# A nanobody against a Methylobacterium DUF6894 family protein

Target, a DUF6894 family protein from Methylobacterium: MAQRFYVDLSDSENLIRDEEGVDADSLEEILEQAKIVIAEMLLSGKFDYSDGGWQLVIRSENGAVVATIPFVAET

Starting nanobody: QVQLQESGGGSVQAGGSLRLSCVASGSTGYILEMDWYRQAPGKQRELVAGITIPGRIEYGDFVKGRFTISRDNAKNTVYLQMDSLKPEDTAVYYCAAEVKRFYPSTEDYWGHGTQVTVSS

Modelled complex:
Amino acid sequence: MAQRFYVDLSDSENLIRDEEGVDADSLEEILEQAKIVIAEMLLSGKFDYSDGGWQLVIRSENGAVVATIPFVAET
Amino acid sequence: QVQLQESGGGSVQAGGSLRLSCVASGSTGYILEMDWYRQAPGKQRELVAGITIPGRIEYGDFVKGRFTISRDNAKNTVYLQMDSLKPEDTAVYYCAAEVKRFYPSTEDYWGHGTQVTVSS
Repeated sequence: MAQRFYVDLSDSENLIRDEEGVDADSLEEILEQAKIVIAEMLLSGKFDYSDGGWQLVIRSENGAVVATIPFVAET
Repeated sequence: QVQLQESGGGSVQAGGSLRLSCVASGSTGYILEMDWYRQAPGKQRELVAGITIPGRIEYGDFVKGRFTISRDNAKNTVYLQMDSLKPEDTAVYYCAAEVKRFYPSTEDYWGHGTQVTVSS
């Protein structure tokens, strides 16, 4: 049974709120997809997300934050 | 879907200025980059300027400091200030956006274009 997740892109100064959402069968599935998206954005070479503390923030259907995935390895 | 709406085009004399705007609306996803391209009759489309979410800016070689791109993330709007316009700047100017989504992974969107005409 699919669930709707909302995946925001943010740093300390910016929030790009996801109002469309993504259907996934589980949190585990959306986490896997989020890692793929991060990898693609880092590989593009157009953005230096690692310097700004950028992250994806995953919200459940009711709007609660259920996970946060940084673009950089932890210190 | 993302819709891009250009405005601010028109006719000016050489040496004049114009300010273009492009507003993104709809289901925007992550708008990673917004760009201005131009295409004159009989020529290939060429990059004028681009700006990313972190604020990285790129200009086409022909700009030579005459144009300035800026972005208002809160309004999903990009601006192109064009100064010291020359007749060779005459073209249709297109707004473009590179949008990241989960399914499909990446999509490009284009506006309808706005005409800029510079008279000698």

The site combined a hydrophobic patch between strand and helix (V7, V22, I30, A34, V37) with a neighboring surface around M41, F47 and the charged E40 and K46. Residues are numbered sequentially along each chain, not by an antibody scheme. All structures and changes in binding came from computation, not experiment. Each mutant was built on, and compared with, the best design so far, called the template.

## CDR1 and CDR3 on the hydrophobic surface

The first mutant swapped L to R at position 32 and S to R at 105. L32 had rested on the target's M41 and F47, while S105 grazed its E40. Computed binding went down. No reliable pose emerged, but a charge probably suited the nonpolar surroundings of position 32 poorly.

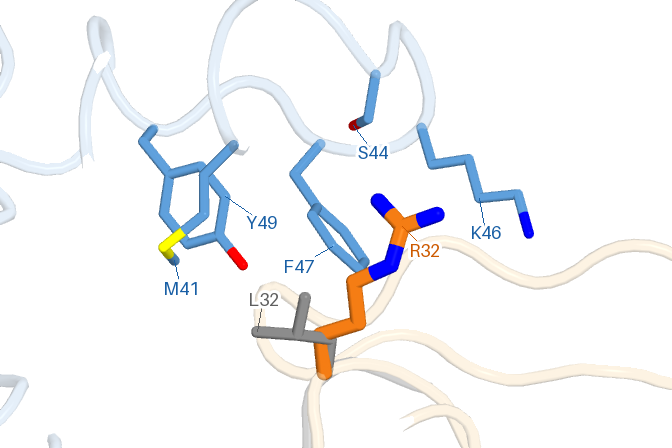
L32R is overlaid on the template's pose near target M41, K46 and F47, with the old side chain gray, the new orange and the target's residues blue. Only one of the repeated predictions is pictured each time, with dashes for its possible hydrogen bonds; the description keeps to bonds found in a majority of the models.

Next came L to N at position 32 and Y to F at 103, where the tyrosine had lain against target V22 and hydrogen-bonded to Q33. This was a poorer predicted binder. Its placement was uncertain; either the lost hydroxyl or the polar amide replacing leucine could have been responsible.

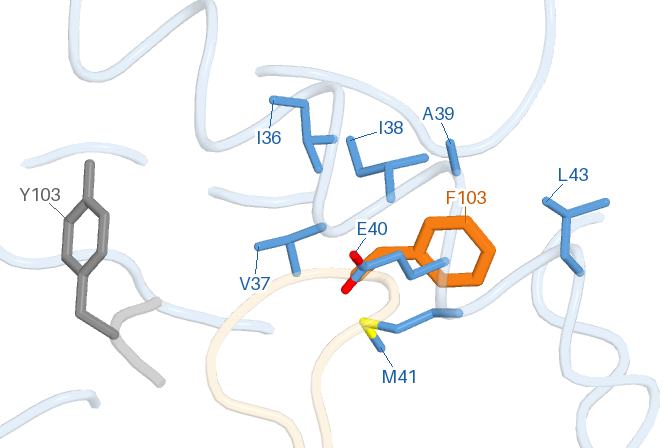
Y103F is overlaid on the template's pose, with target V37, E40 and M41 drawn.

Three swaps followed: Y to W at position 30, T to N at 52 and Y to R at 103. On the target, Y30 had touched L9 and L56 and hydrogen-bonded to the V7 backbone, T52 had met F47, and Y103 had held V22 and Q33. Computed binding was essentially unchanged. Tryptophan kept the hydrogen bond and spread onto target I16, V37 and M41, but N52 and R103 made only glancing contact, and binder K100 lost packing against V37 and E40. Gains and losses may have canceled.

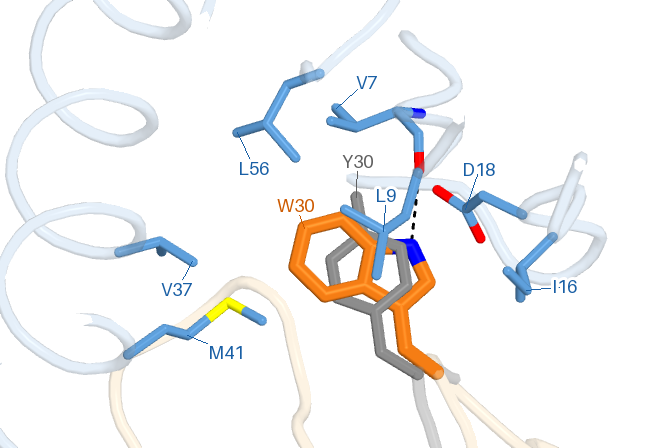
Y30W is shown among target V7, L9, I16, V37, M41 and L56.

Y to W at position 30 was then combined with L to E at 32 and F to G at 102. Besides the two CDR1 contacts, this altered the ring that filled the target's patch of V7, V22, I30, Q33, A34 and V37. Computed binding fell, with no dependable pose. Since tryptophan had appeared in a neutral mutant, the emptied patch and the acid near M41 were likelier causes.

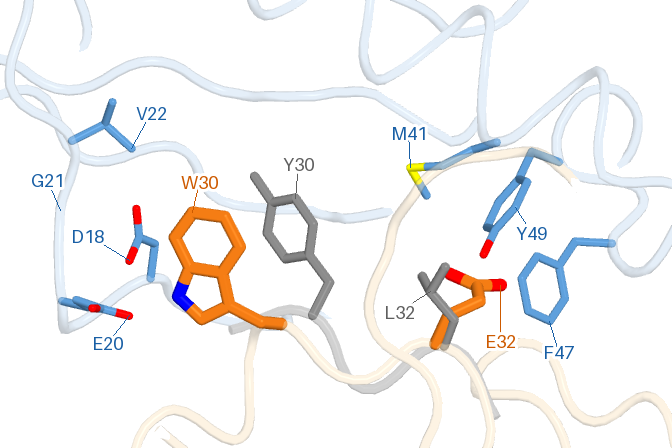
Y30W and L32E are overlaid on the template's pose, with target V22, M41 and F47 drawn.

The same three contact residues were swapped again: Y to F at position 30, L to V at 32 and F to L at 102. Computed binding stayed about level. Although the pose was unresolved, the result suggested some tolerance of shape when all three remained hydrophobic.

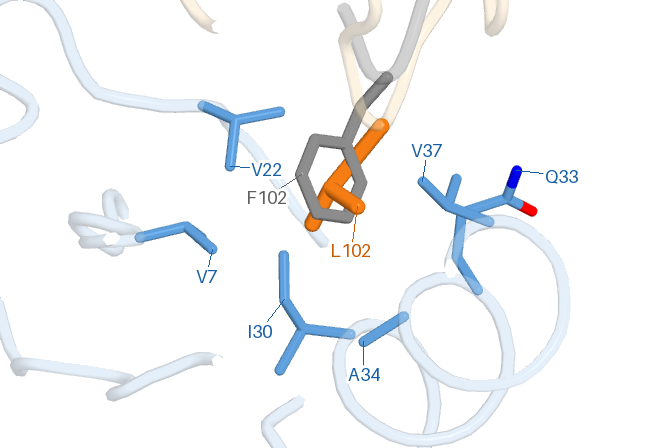
F102L is shown beside target V7, V22, I30 and V37.

Another mutant carried S to D at position 27, L to Q at 32 and F to R at 102. S27 had only brushed target E20, whereas the other two had made nonpolar contacts. It was a poorer predicted binder and could not be placed reliably. Burying arginine in the patch would plausibly cost its hydration with little in return.

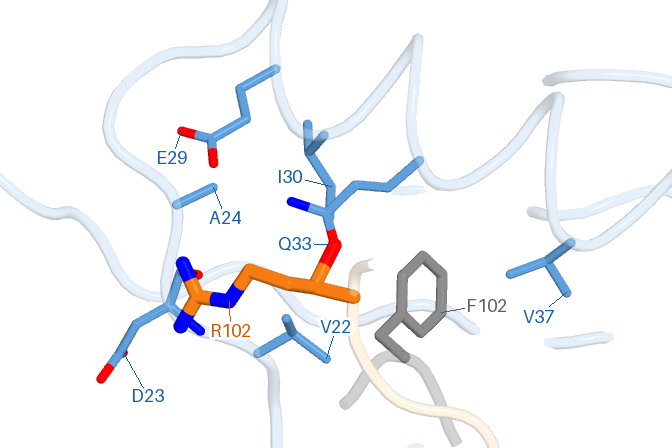
F102R is shown with target V22, E29, I30, Q33 and V37.

S to N at position 27, beside target E20, was paired with F to Q at 102, in the patch. Computed binding dropped. There was no trustworthy pose, but L32 was intact and S27 had been marginal, so suspicion fell mainly on the polar glutamine.

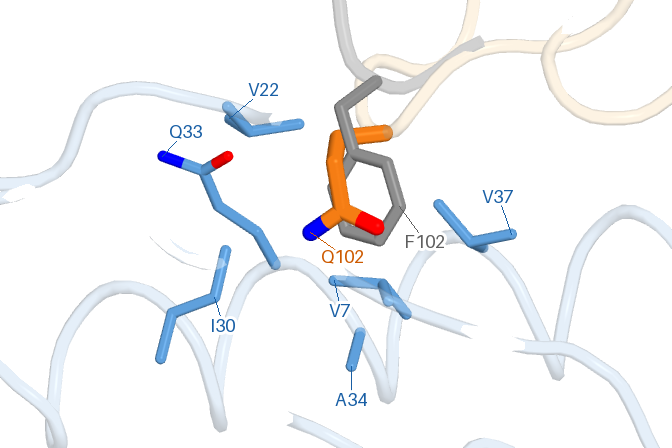
F102Q is shown among target V7, V22, I30 and A34.

Within CDR1, the swaps were Y to I at position 30, L to M at 32 and E to N at 33. The first two residues had touched the target's L9 and M41 respectively, and E33 had formed a salt bridge with its K46. Computed binding held roughly steady. The geometry remained doubtful, though retaining hydrophobic side chains may have sufficed even without that acid.

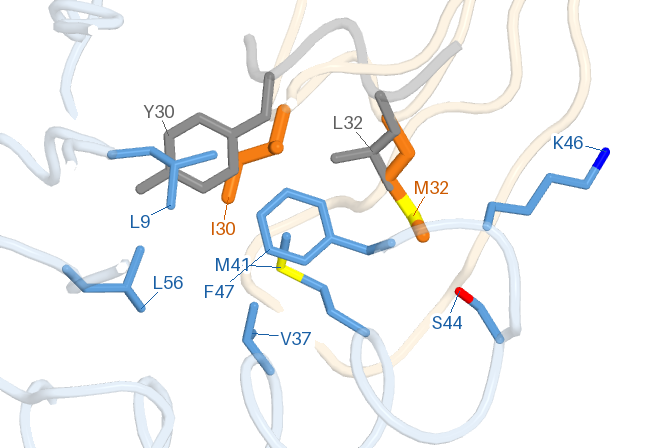
Y30I and L32M are shown near target L9, M41, F47 and L56.

L to P at position 32 came with S to Y at 105, replacing the contact with target M41 and F47 and the light touch on E40. The mutant was a poorer predicted binder, without a settled pose. Proline, though nonpolar, restricts the backbone and may have distorted CDR1.

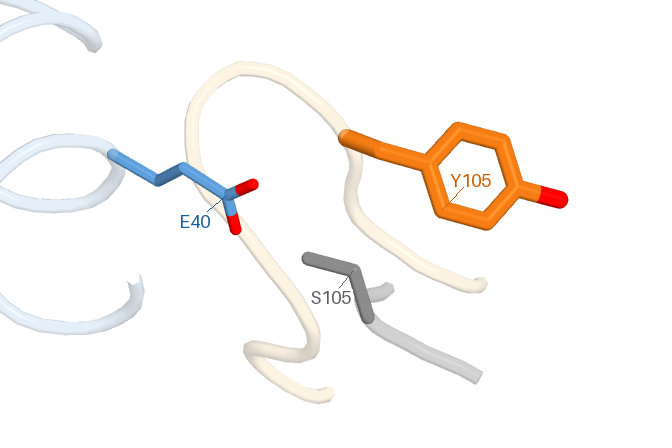
S105Y is overlaid on the template's pose near target E40.

## The patch, K46 and the strand edge

The next swaps were E to D at position 98 and F to M at 102. E98 had paired with target K46, and F102 had occupied the patch. Computed binding went up, and this mutant became the template. D98 kept the salt bridge and also nestled against K46. M102 retained the ring's partners and added a backbone hydrogen bond to target Q33, while binder S27 gained one to E20. A flexible hydrophobe and a shorter acid may have seated CDR3 better, though their shares could not be separated.

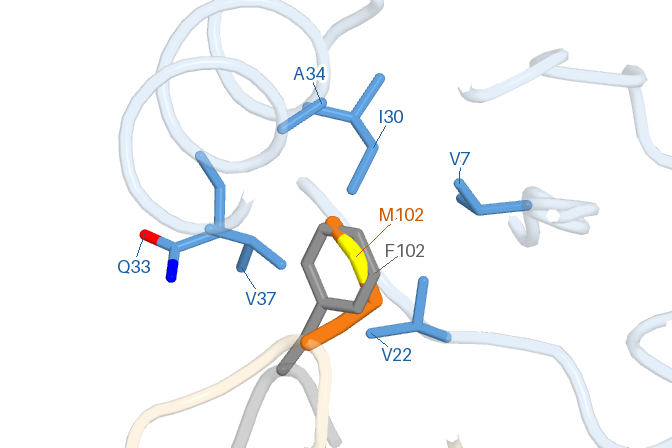
F102M is shown among target V7, V22, I30, Q33, A34 and V37.

The new template received L to S at position 32, E to L at 33 and Y to S at 103. L32 had touched target M41 and K46, E33 had bridged to K46, and Y103 had covered V22 and Q33 while hydrogen-bonding to E29. Computed binding went down sharply. No credible pose remained, perhaps because two small serines left too much surface uncovered just as a charge pair was lost.

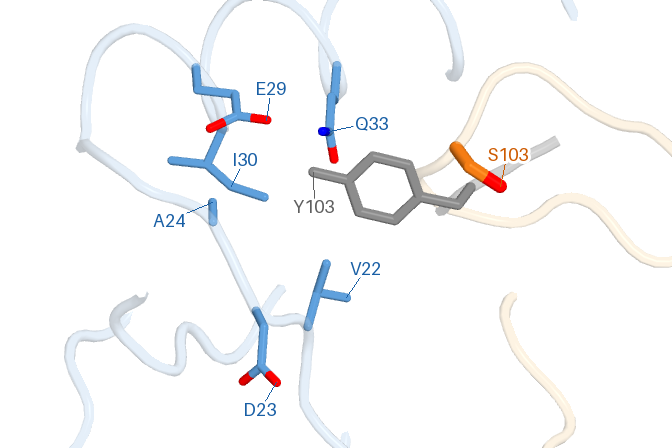
Y103S is shown near target V22, E29 and Q33.

S to D at position 27 and Y to D at 30 replaced the hydrogen-bond partners of target E20 and the V7 backbone; Y30 had also touched L9. The result was a much poorer predicted binder, with uncertain placement. D27 may have repelled E20, and D30 put charge where only large, mostly nonpolar residues had been tolerated.

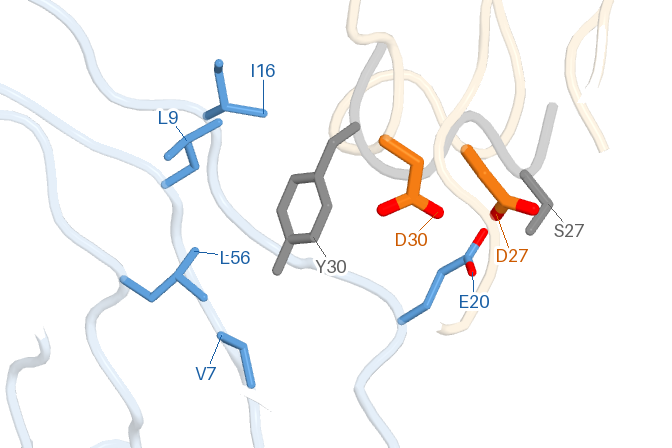
Y30D and S27D are overlaid on the template's pose near target V7, L9 and E20.

Then came I to P at position 53, D to Y at 98 and R to Y at 101. I53 had lain against target L9, I16 and W54, D98 had bridged to K46, and R101 had skimmed V37. Computed binding fell steeply. Without a firm pose, disturbed CDR2 packing and the missing salt bridge were both plausible explanations.

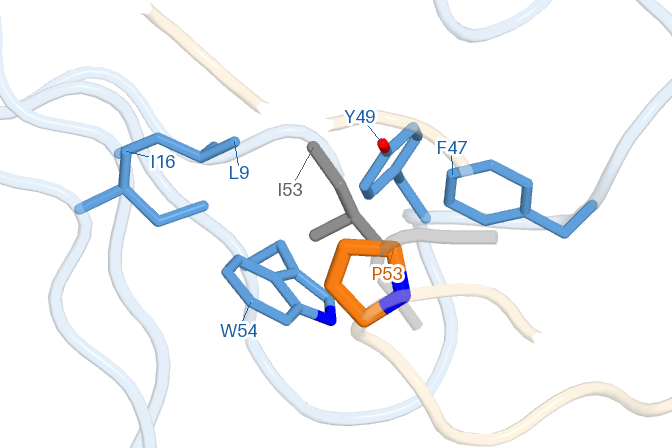
I53P is shown beside target L9, I16, F47 and W54.

## The CDR3 flank and CDR2

S to P at position 105, T to I at 106 and D to R at 108 changed residues that had no lasting contact with the target. This was a much better predicted binder and became the template. I106 just reached target E40 and S44, P105 and R108 made no stable contact, and binder Y30 regained target L56. These contacts hardly explained the gain. Proline may have stiffened the loop, or the charge reversal may have suited this acidic target.

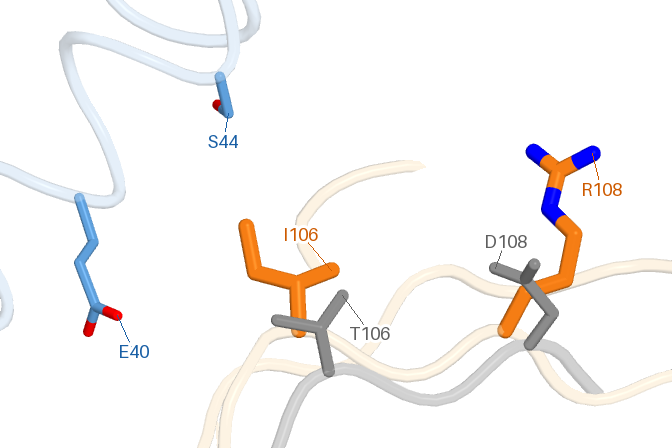
T106I and D108R are shown with target E40 and S44.

The following mutant had L to Q at position 32, R to Y at 56 and D to E at 98. L32 and D98 had both met target K46, L32 also touching M41, and R56 had formed a salt bridge with D48. Computed binding went far down, and the pose was unreliable. E98 had been present in the starting design, so the polar Q32 and the lost arginine seemed likelier to explain so large a fall.

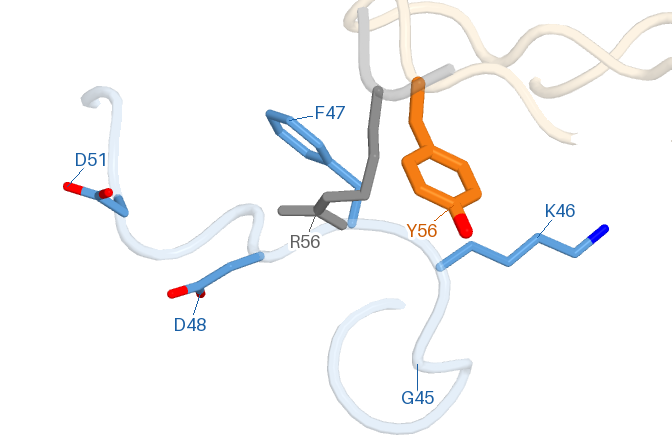
R56Y is shown near target G45, K46, F47 and D48.

R to K at position 101 and I to T at 106 altered light contacts, with target V37 and with E40 and S44 respectively. Computed binding declined. K101 still brushed V37, but T106 lost touch with the target, and binder D98 no longer lay snugly against K46. This hinted that isoleucine had contributed to the earlier gain, although the lysine swap clouded the comparison.

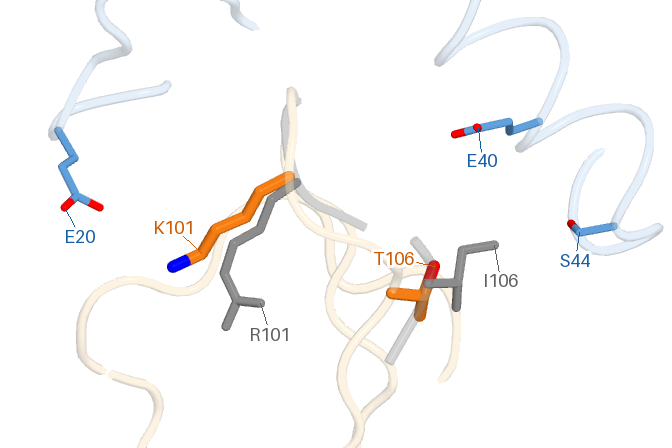
R101K and I106T are shown with target E20, E40 and S44.

## The rim of the site

R to D at position 56 accompanied Y to H at 103. R56 had paired with target D48, and Y103 had engaged V22, Q33 and E29. The mutant was a far poorer predicted binder. D56 only grazed D48, now a like charge, and H103 kept Q33 but lost V22 and the hydrogen bond to E29. Both losses probably mattered.

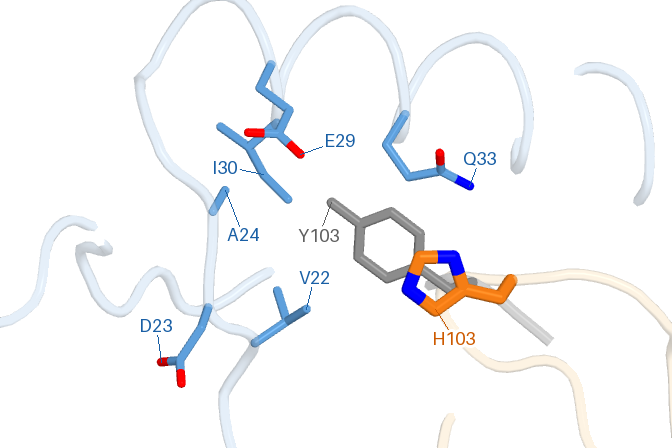
Y103H is shown beside target V22, E29 and Q33.

T to V at position 28 and P to G at 104 involved residues with no persistent target contact. Computed binding rose, making this the template. V28 stayed clear of the target and G104 merely skimmed its E40, so contacts gave no explanation. Glycine may have let the loop relax beside P105.

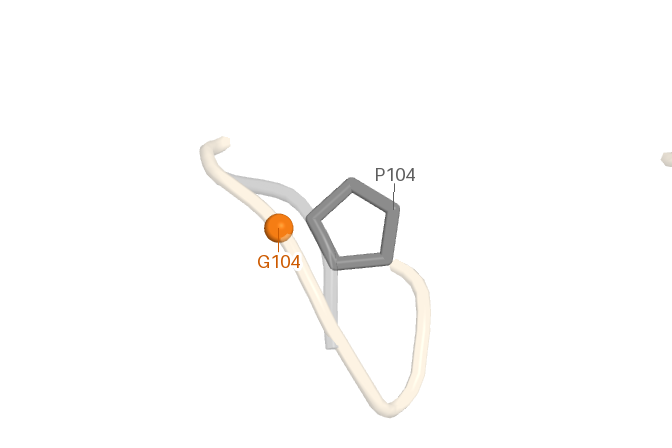
P104G is shown with no target residue close enough to draw.

R to I at position 56 was joined by K to Y at 100. R56 now only skirted the target's G45 to D48 loop, while K100 lay along V37 and M41 and formed a salt bridge with E40. Computed binding went down heavily. I56 touched F47, but Y100 kept only M41. Binder I106 settled against E40, yet Y30, L32 and I53 each lost a contact, and R108 came near the like-charged target K46. Lysine's nonpolar stem and charged tip had probably suited this spot especially well.

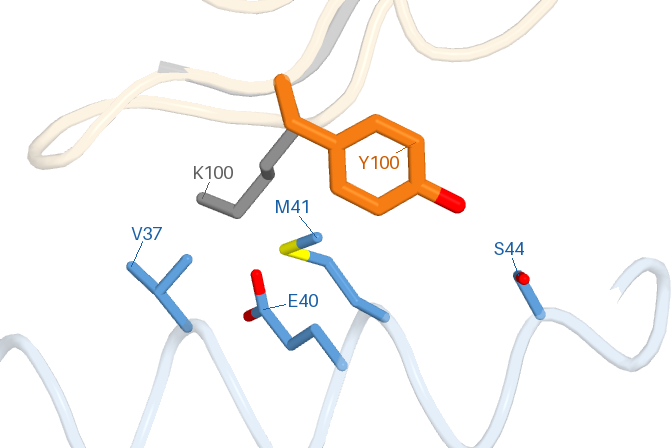
K100Y is shown near target V37, E40, M41 and S44.

## What the target wants

The best design, a far better predicted binder than the start and with a confidently modelled interface, carried T28V, E98D, F102M, P104G, S105P, T106I and D108R: QVQLQESGGGSVQAGGSLRLSCVASGSVGYILEMDWYRQAPGKQRELVAGITIPGRIEYGDFVKGRFTISRDNAKNTVYLQMDSLKPEDTAVYYCAADVKRMYGPIERYWGHGTQVTVSS

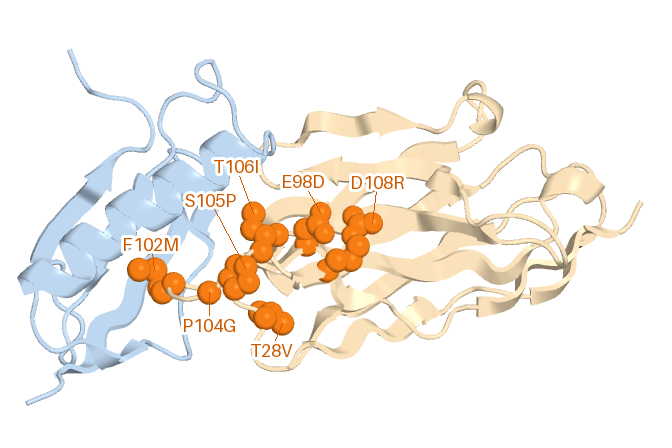
The final complex is shown with the target pale blue, the binder pale orange and the changed side chains as orange spheres.

The predictions favored a hydrophobic core: methionine or a similar residue at binder position 102 for the V7, V22 and V37 patch, a large, mostly nonpolar residue at 30 near L9, leucine or a like side chain at 32 against M41, and isoleucine at 53 against I16 and W54. Around it, they favored binder K100 opposite target E40, acids at 98 and less strictly 33 opposite K46, arginine at 56 near D48, serine at 27 for E20, and tyrosine at 103 over V22 and Q33. G104, P105, I106 and R108 were favored despite little direct contact.

They disfavored polar or charged side chains at 32 and 102, proline at 32 or 53, and acids at 27, 30 or 56. Because swaps always came in groups, each single-position preference remained an inference.